Engineer: The target is an SMI1 / KNR4 family (SUKH-1) protein from Oceanospirillales.

Target sequence: MNKEFREYLELHINELYSLEGKSFKTRIFSSLEKAIPDSTLEITEVFTSDELEQVWKNFDSHTSELGIAPIAEFYGNMVLCLGHERNNFGKVYYFDFDFGCIGLCDSLSEFSAHVQEG

Starting minibinder sequence: MLRELLAEVKEIVRSARDGADLGAKLRAFRAKHPDGLRIIHRAIKGDSRARAAFRAMRRMALWGALDPKSSSSEEELKEIQRKVDEVL

Computed backbone of the complex, before any changes:
């Protein structure tokens, strides 16, 4: 993972960790509502800095061509991702192994405005 | 509903052969019960042992889905199976 993206995560680390335990209705993101069966998703855990390197190494074969990096999980098989390439930097994505990559919104701040307590 | 969801997840964990198999079975569970994992997660949030066991289950499934050839240790899977049976 490049230095610019690591610096971006450090800059937004508090906002990122504030997502843990928050939820949102999938209908808020029409592309997500259409694609997955869940009506509500909860961010069960934000990956710790100790975990991120291993998570990124393990996801590389699934996500590197998409330019996205996992930062949090929904129930283990579904992850929240950020864009880390020039063309998608900071954009927010949903990824899962059954339904693929789905763009949610343009920034972490925008995403954070849609999530609610538990 | 919660009792049925828990019974299905416990059976999934009991029957899983490795992390990849666990992950595949949990994805099938999700298709059958779209909000089932969320319902379980919320129901157990006040029980630290159940949360830890459920977290371990989710992480083994995640790692198995990411790298099917990197099988979890057989010992690690058996420990997860024991804990889930005990606390859920």
């Amino acid at each position: 993972m490049n230095k610019e993206f690591r610096e971006y995560l450090e800059l937004h680390i508090n906002e990122l960790y504030s997502l843990e335990g928050k939820s949102f209705k999938t209908r808020i993101f029409s592309s997500l509502e259409k694609a997955i069966p869940d009506s509500t998703l909860e961010i069960t855990e934000v990956f710790t800095s100790d975990e991120l390197e291993q998570v990124w190494k393990n996801f590389d074969s699934h996500t590197s061509e998409l330019g996205i990096a996992p930062i949090a999980e929904f129930y283990g098989n579904m992850v929240l991702c950020l864009g880390h390439e020039r063309n998608n930097f900071g954009k927010v994505y949903y990824f899962d192994f059954d339904f693929g990559c789905i763009g949610l919104c343009d920034s972490l701040s925008e995403f954070s405005a849609h999530v609610q307590e538990g | 509903m919660l009792r049925e969801l828990l019974a299905e997840v416990k059976e999934i964990v009991r029957s899983a052969r490795d992390g990849a198999d666990l992950g595949a079975k949990l994805r099938a569970f999700r298709a059958k019960h779209p909000d089932g994992l969320r319902i379980i997660h919320r129901a157990i949030k006040g029980d630290s042992r159940a949360r830890a066991a459920f977290r371990a289950m989710r992480r083994m499934a995640l790692w198995g889905a990411l790298d099917p050839k990197s099988s979890s240790s057989e010992e690690e899977l058996k420990e997860i199976q024991r804990k889930v049976d005990e606390v859920l």

Analyst: All structures and outcomes here are computed predictions about the interface, not measurements.

Engineer: In the first trial, does Leu37Val, in the binder's helix 3, improve predicted recognition of the target?

Analyst: No, predicted recognition worsens. Valine still touches the target's Tyr75, as leucine does, but the shorter side chain probably covers the ring less well. The binder's Gly23 also loses its backbone hydrogen bond to the target's Asn77. The starting design remains the template.

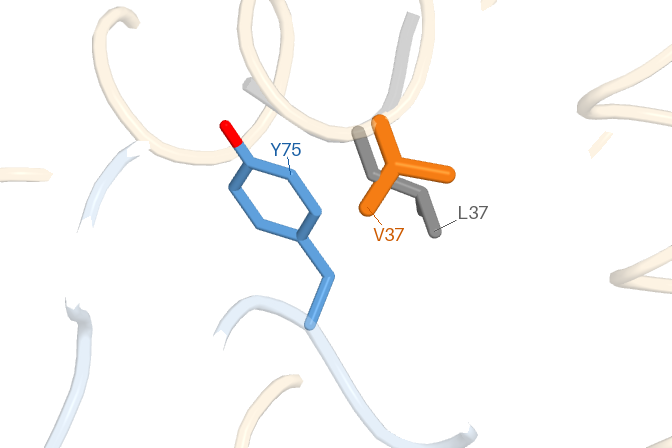
Leu37Val beside the target's Tyr75, with the old side chain gray, the new one orange and target residues blue. Dashes in these pictures mark polar contacts in a single prediction; the discussion ignores those that don't recur across predictions.

Engineer: Should I expect Leu62Glu, in helix 4, to boost binding?

Analyst: No, expect a steep decline. Leucine rests against the target's Phe47, Phe59 and Gly76, while the glutamate variant cannot be placed reliably. Burying a charge among aromatic rings is probably too costly.

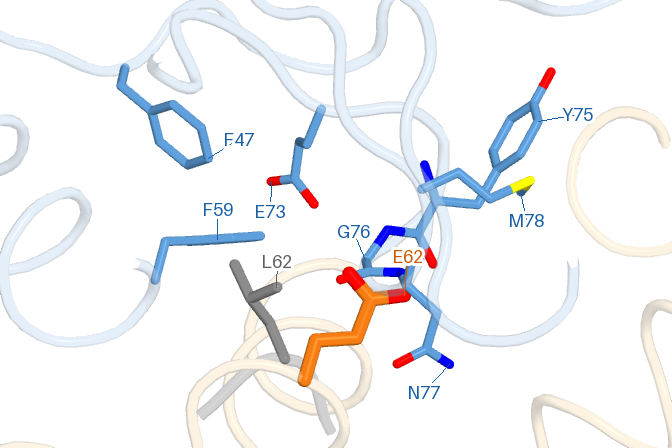
Leu62Glu laid onto the template's pose, near the target's Phe47, Phe59 and Gly76.

Engineer: Does Leu37Gly leave predicted binding unchanged?

Analyst: No, it goes down in the prediction. Without a side chain, position 37 only grazes the target's Tyr75, which suggests that covering this ring matters. Glycine may also loosen helix 3.

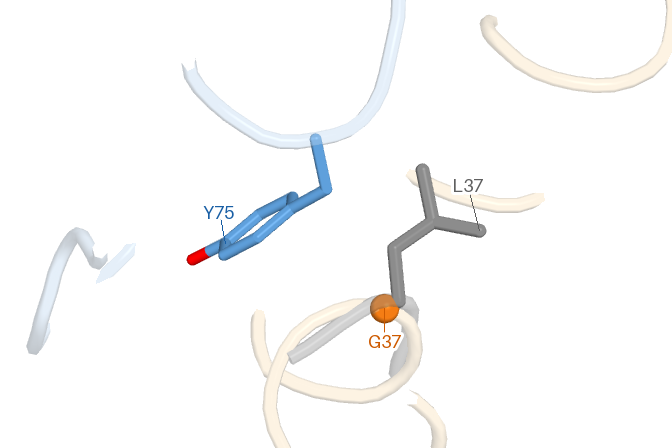
Leu37Gly with the target's Tyr75.

Engineer: Is the Arg59His variant, altered in helix 4, predicted to bind more tightly than the template?

Analyst: No, it is predicted to bind far less tightly. Arginine forms salt bridges with the target's Glu45, Glu51 and Glu73 and leans on Phe47. Histidine manages only a hydrogen bond to Glu73. Shorter and mostly uncharged, it seems a poor partner for this acidic cluster.

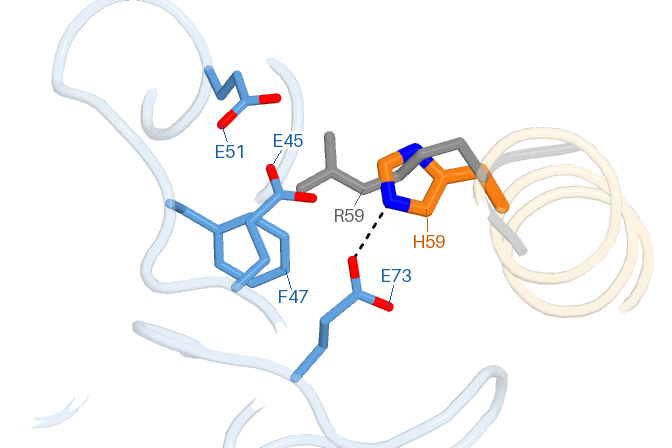
Arg59His amid the target's Glu45, Phe47, Glu51 and Glu73.

Engineer: Might the Leu37His variant be expected to bind more poorly?

Analyst: No, binding should be similar, and the template keeps leucine. Histidine also lies against the target's Tyr75. Considering valine and glycine too, enough reach to cover the ring appears to matter more than being strictly nonpolar.

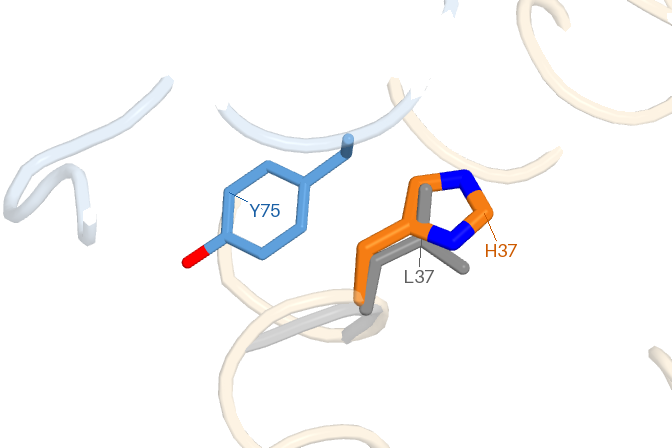
Leu37His next to the target's Tyr75.

Engineer: With Leu66Gln, in helix 4, does the modelled binder hold on as well as before?

Analyst: No, it is predicted to hold on less well. Leucine nestles against the target's Asn58, Phe59 and Phe97, and its backbone hydrogen-bonds to His62. Glutamine merely brushes Asn58, Ser61, His62 and Phe97. Its polar amide probably suits this aromatic patch poorly.

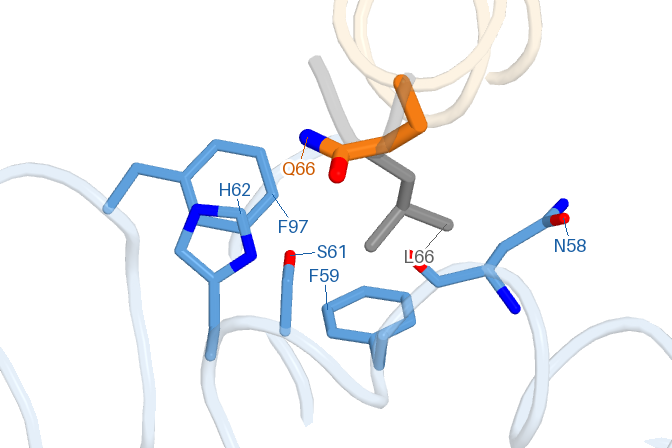
Leu66Gln among the target's Asn58, Phe59, Ser61, His62 and Phe97.

Engineer: Does Leu66Lys improve predicted recognition?

Analyst: No, predicted recognition worsens sharply. Lysine touches the target's Asn58 and hydrogen-bonds to the backbone of Lys57 and Asn58, but gives up leucine's contacts with Phe59 and Phe97. The binder's Arg58 also loses its salt bridge to the target's Glu45. The new hydrogen bonds apparently cannot replace nonpolar contact.

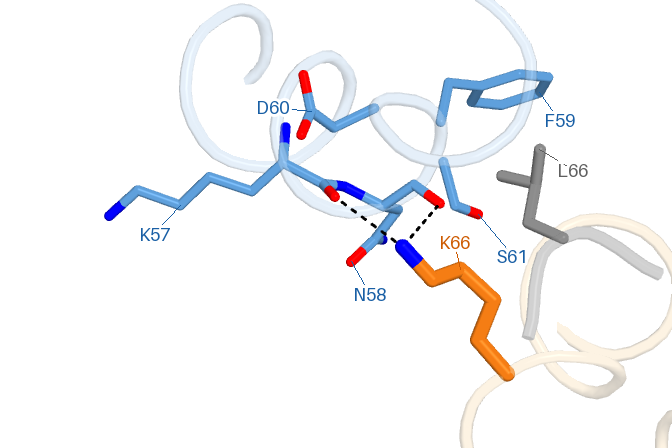
Leu66Lys near the target's Lys57, Asn58 and Phe59, with the old binder laid onto the new pose.

Engineer: Should I expect a boost in binding from Ala31Arg, in helix 2?

Analyst: Yes, a boost is predicted. Alanine makes no lasting contact with the target, whereas arginine reaches Asp98 and forms a salt bridge. The gain plausibly comes from adding a complementary charge without sacrificing an existing contact. Arg31 joins the template.

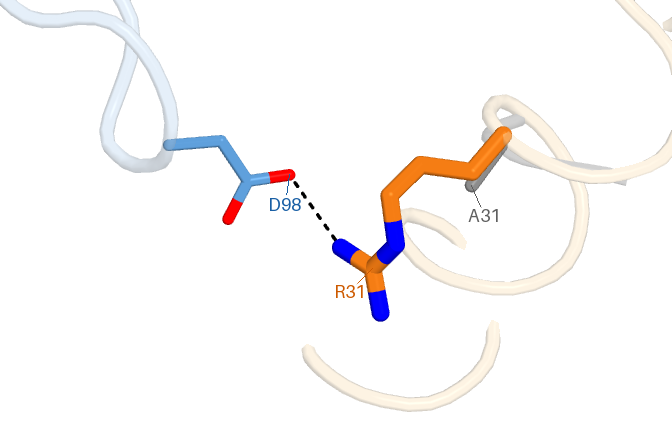
Ala31Arg with the target's Asp98.

Engineer: Does the neighbouring substitution Arg30Phe leave predicted binding unchanged?

Analyst: No, predicted binding drops a long way, and no dependable pose emerges. Arginine pairs with the target's Asp38 and Asp96, hydrogen-bonds to Tyr94, and lies along Met78 and Phe99. Phenylalanine offers nonpolar surface but neither charge nor hydrogen bonds, which probably leaves the polar partners unsatisfied.

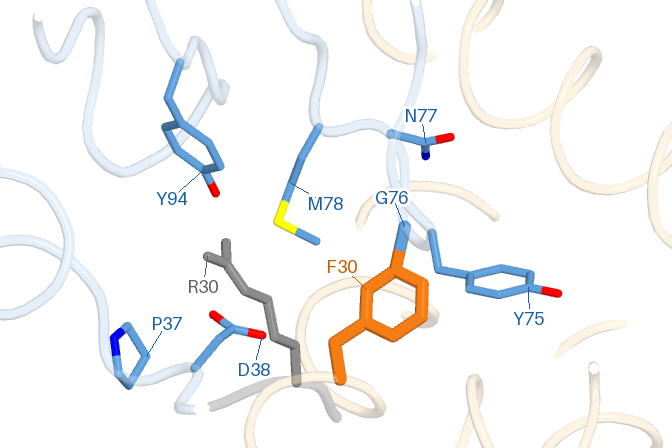
Arg30Phe near the target's Asp38, Met78 and Tyr94.

Engineer: Is the Gly23His variant, also in helix 2, predicted to bind more tightly than the template?

Analyst: No, the prediction is for looser binding. Glycine only skims the target's Asn77 in this template, while histidine hydrogen-bonds to it and presses against both Asn77 and Phe97. The added contacts do not explain the decline, though a bulky ring may be awkward here.

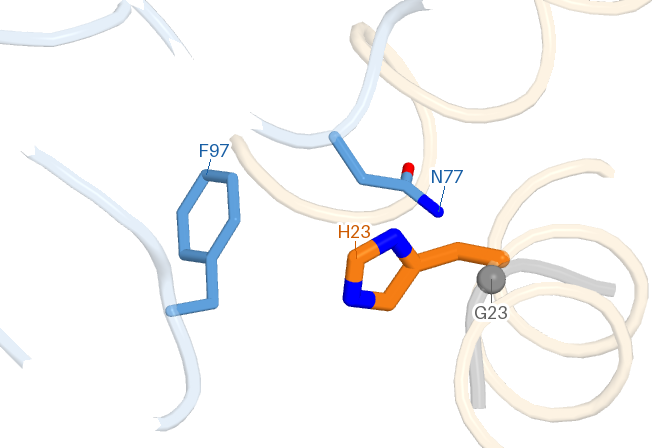
Gly23His beside the target's Asn77 and Phe97.

Engineer: Might the Leu66Met variant be expected to bind more poorly?

Analyst: No, it should bind better, and Met66 is carried forward. Leucine touches the target's Asn58, Phe59 and Phe97. Methionine keeps Asn58 and Phe59, reaches Val55 in place of Phe97, and has a backbone hydrogen bond to His62. Unlike glutamine or lysine, it is nonpolar to the tip, and its flexibility may let it fit better than leucine.

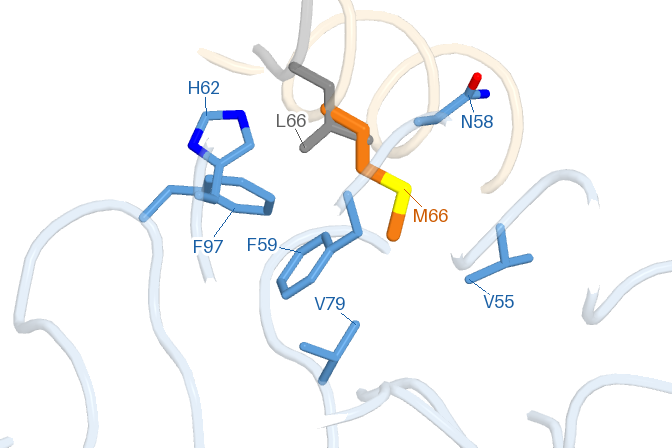
Leu66Met among the target's Val55, Asn58, Phe59, His62 and Phe97.

Engineer: With Ile40Val, in helix 3, does the modelled binder still hold on as well?

Analyst: Yes, it is predicted to hold on even better, so Val40 enters the template. Neither residue has a sustained contact with the target. Elsewhere, the binder's Arg55 gains a salt bridge to the target's Glu51, while its Leu62 and Trp63 lose touch with the target's Glu73 and Gln54. The effect seems indirect, perhaps a shift in how the helices sit.

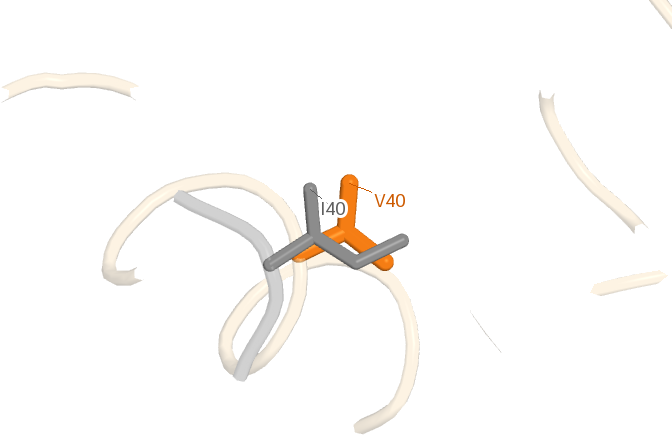
Ile40Val, with no target residue close enough to draw.

Engineer: Does Arg27Phe, in helix 2, improve predicted recognition?

Analyst: No, predicted recognition worsens. Arginine lies across the target's Asn77, Phe97 and Asp98 and forms a salt bridge with Asp98. Phenylalanine touches only Asp98 and cannot pair with its charge. Both reach and positive charge seem useful here.

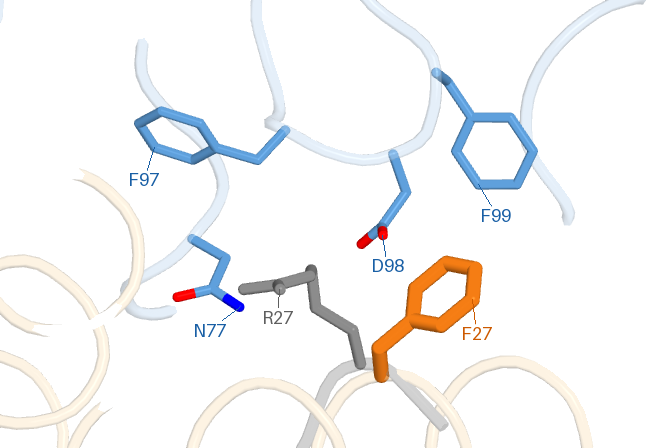
Arg27Phe near the target's Asn77, Phe97, Asp98 and Phe99.

Engineer: Should I expect Met66Arg to boost binding?

Analyst: No, expect a large decline. In the current template, methionine contacts the target's Asn58, Phe59 and Phe97. Arginine keeps Asn58 and Phe97 and hydrogen-bonds to His62 and the Asn58 backbone, but loses Phe59, as glutamine and lysine do. This site appears to favor a nonpolar side chain that stays against that ring.

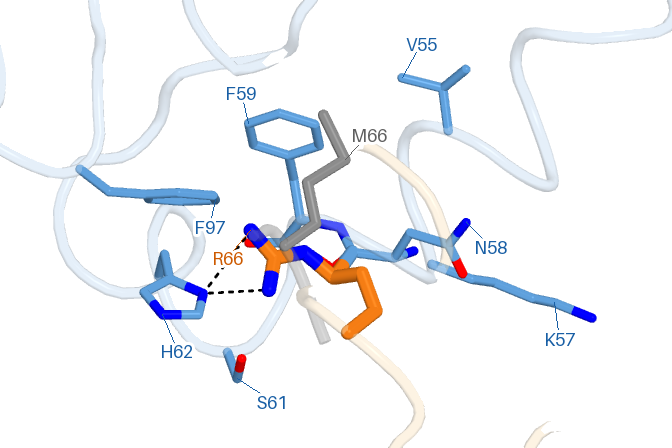
Met66Arg among the target's Asn58, Phe59, His62 and Phe97.

Engineer: Does Arg27Glu leave predicted binding unchanged?

Analyst: No, predicted binding falls steeply, and the variant's position on the target is uncertain. Glutamate puts a negative charge where arginine pairs with the target's Asp98. Likely repulsion would explain why it fares worse than neutral phenylalanine.

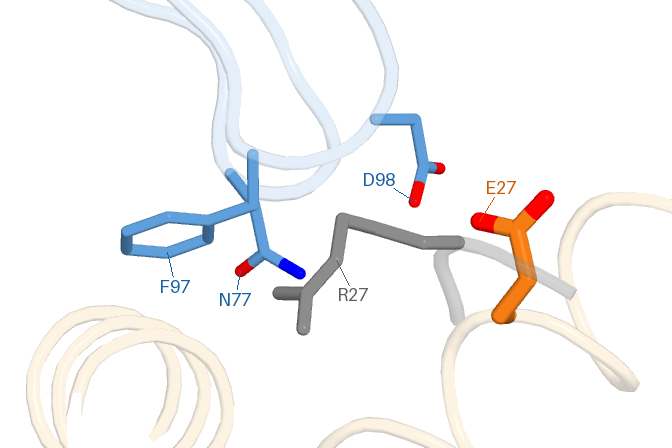
Arg27Glu near the target's Asn77, Phe97 and Asp98.

Engineer: Is the Gly23Ser variant predicted to bind more tightly than the template?

Analyst: No, about as tightly in the prediction, so glycine stays. Serine turns glycine's faint contact with the target's Asn77 into a hydrogen bond, while the binder's Leu62 loses its backbone hydrogen bond to the target's Gly76. Serine's small size may be why it is tolerated better than histidine.

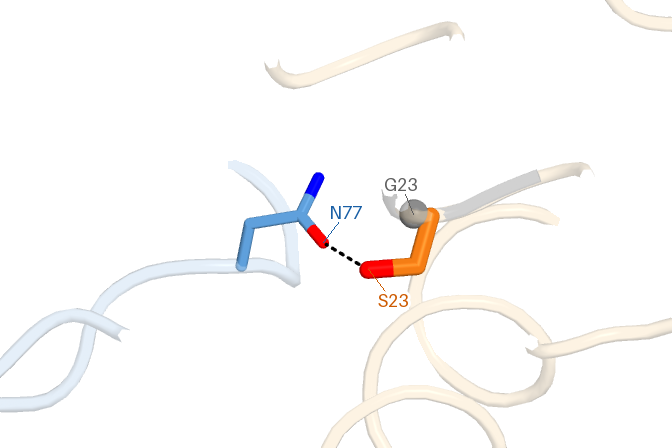
Gly23Ser beside the target's Asn77.

Engineer: Might Pro34Val, in the loop between helices 2 and 3, be expected to weaken binding?

Analyst: Yes, much poorer binding is expected. Proline sits against the target's Pro37, whereas valine leaves it and just grazes Asp38. The binder's Arg42 and Leu62 also lose hydrogen bonds to the backbone of the target's Gly118 and Gly76. Proline's rigidity may hold the loop in a shape that positions the helices.

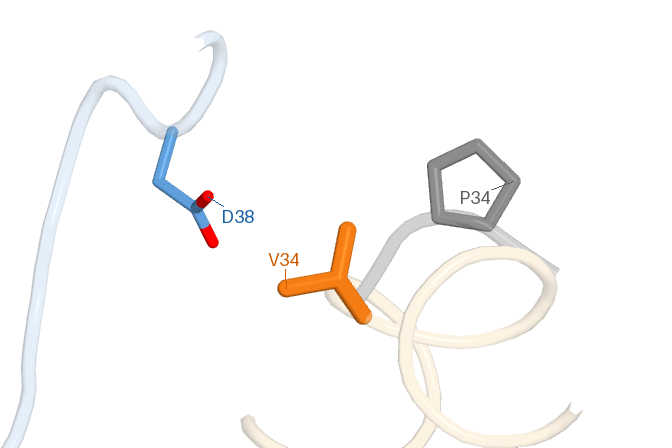
Pro34Val near the target's Asp38, with the old binder laid onto the new pose.

Engineer: Which design comes out best, and what does this target want from a binder?

Analyst: The best carries Ala31Arg, Ile40Val and Leu66Met. It is predicted to bind far better than the starting design, with a confidently modelled interface.

Final sequence: MLRELLAEVKEIVRSARDGADLGAKLRAFRRKHPDGLRIVHRAIKGDSRARAAFRAMRRMALWGAMDPKSSSSEEELKEIQRKVDEVL

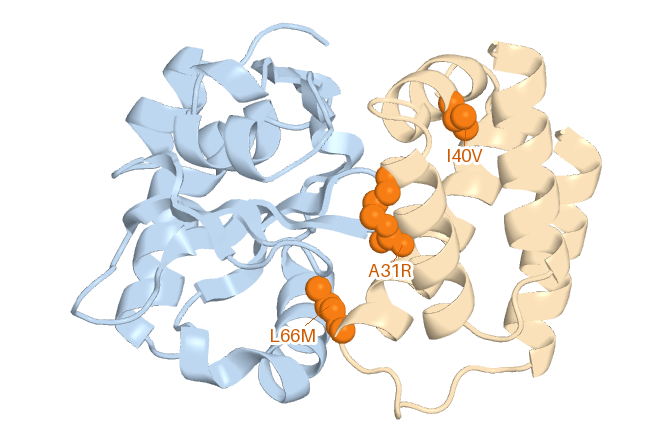
The final complex, with the target pale blue, the binder pale orange and the side chains that differ from the start as orange spheres.

Analyst: The predictions favor long, positively charged side chains facing the target's acidic patches. The binder's Arg27 and Arg31 meet Asp98, Arg30 meets Asp38 and Asp96, and Arg59 meets Glu45, Glu51 and Glu73. Its Arg55 and Arg58 share that glutamate cluster, though no trial varies them.

They also favor nonpolar side chains against the target's phenylalanines, with the binder's Leu62 on Phe47 and Phe97, and its Met66 on Phe59 and Phe97. Binder position 37 needs enough reach to cover the target's Tyr75, which leucine or histidine supplies. Proline is preferred at 34, a small residue at 23, and valine over isoleucine at 40.

The predictions argue against removing or reversing the charge at binder positions 27, 30 and 59, placing a charge at 62, or putting a polar or charged side chain at 66, even one that makes new hydrogen bonds.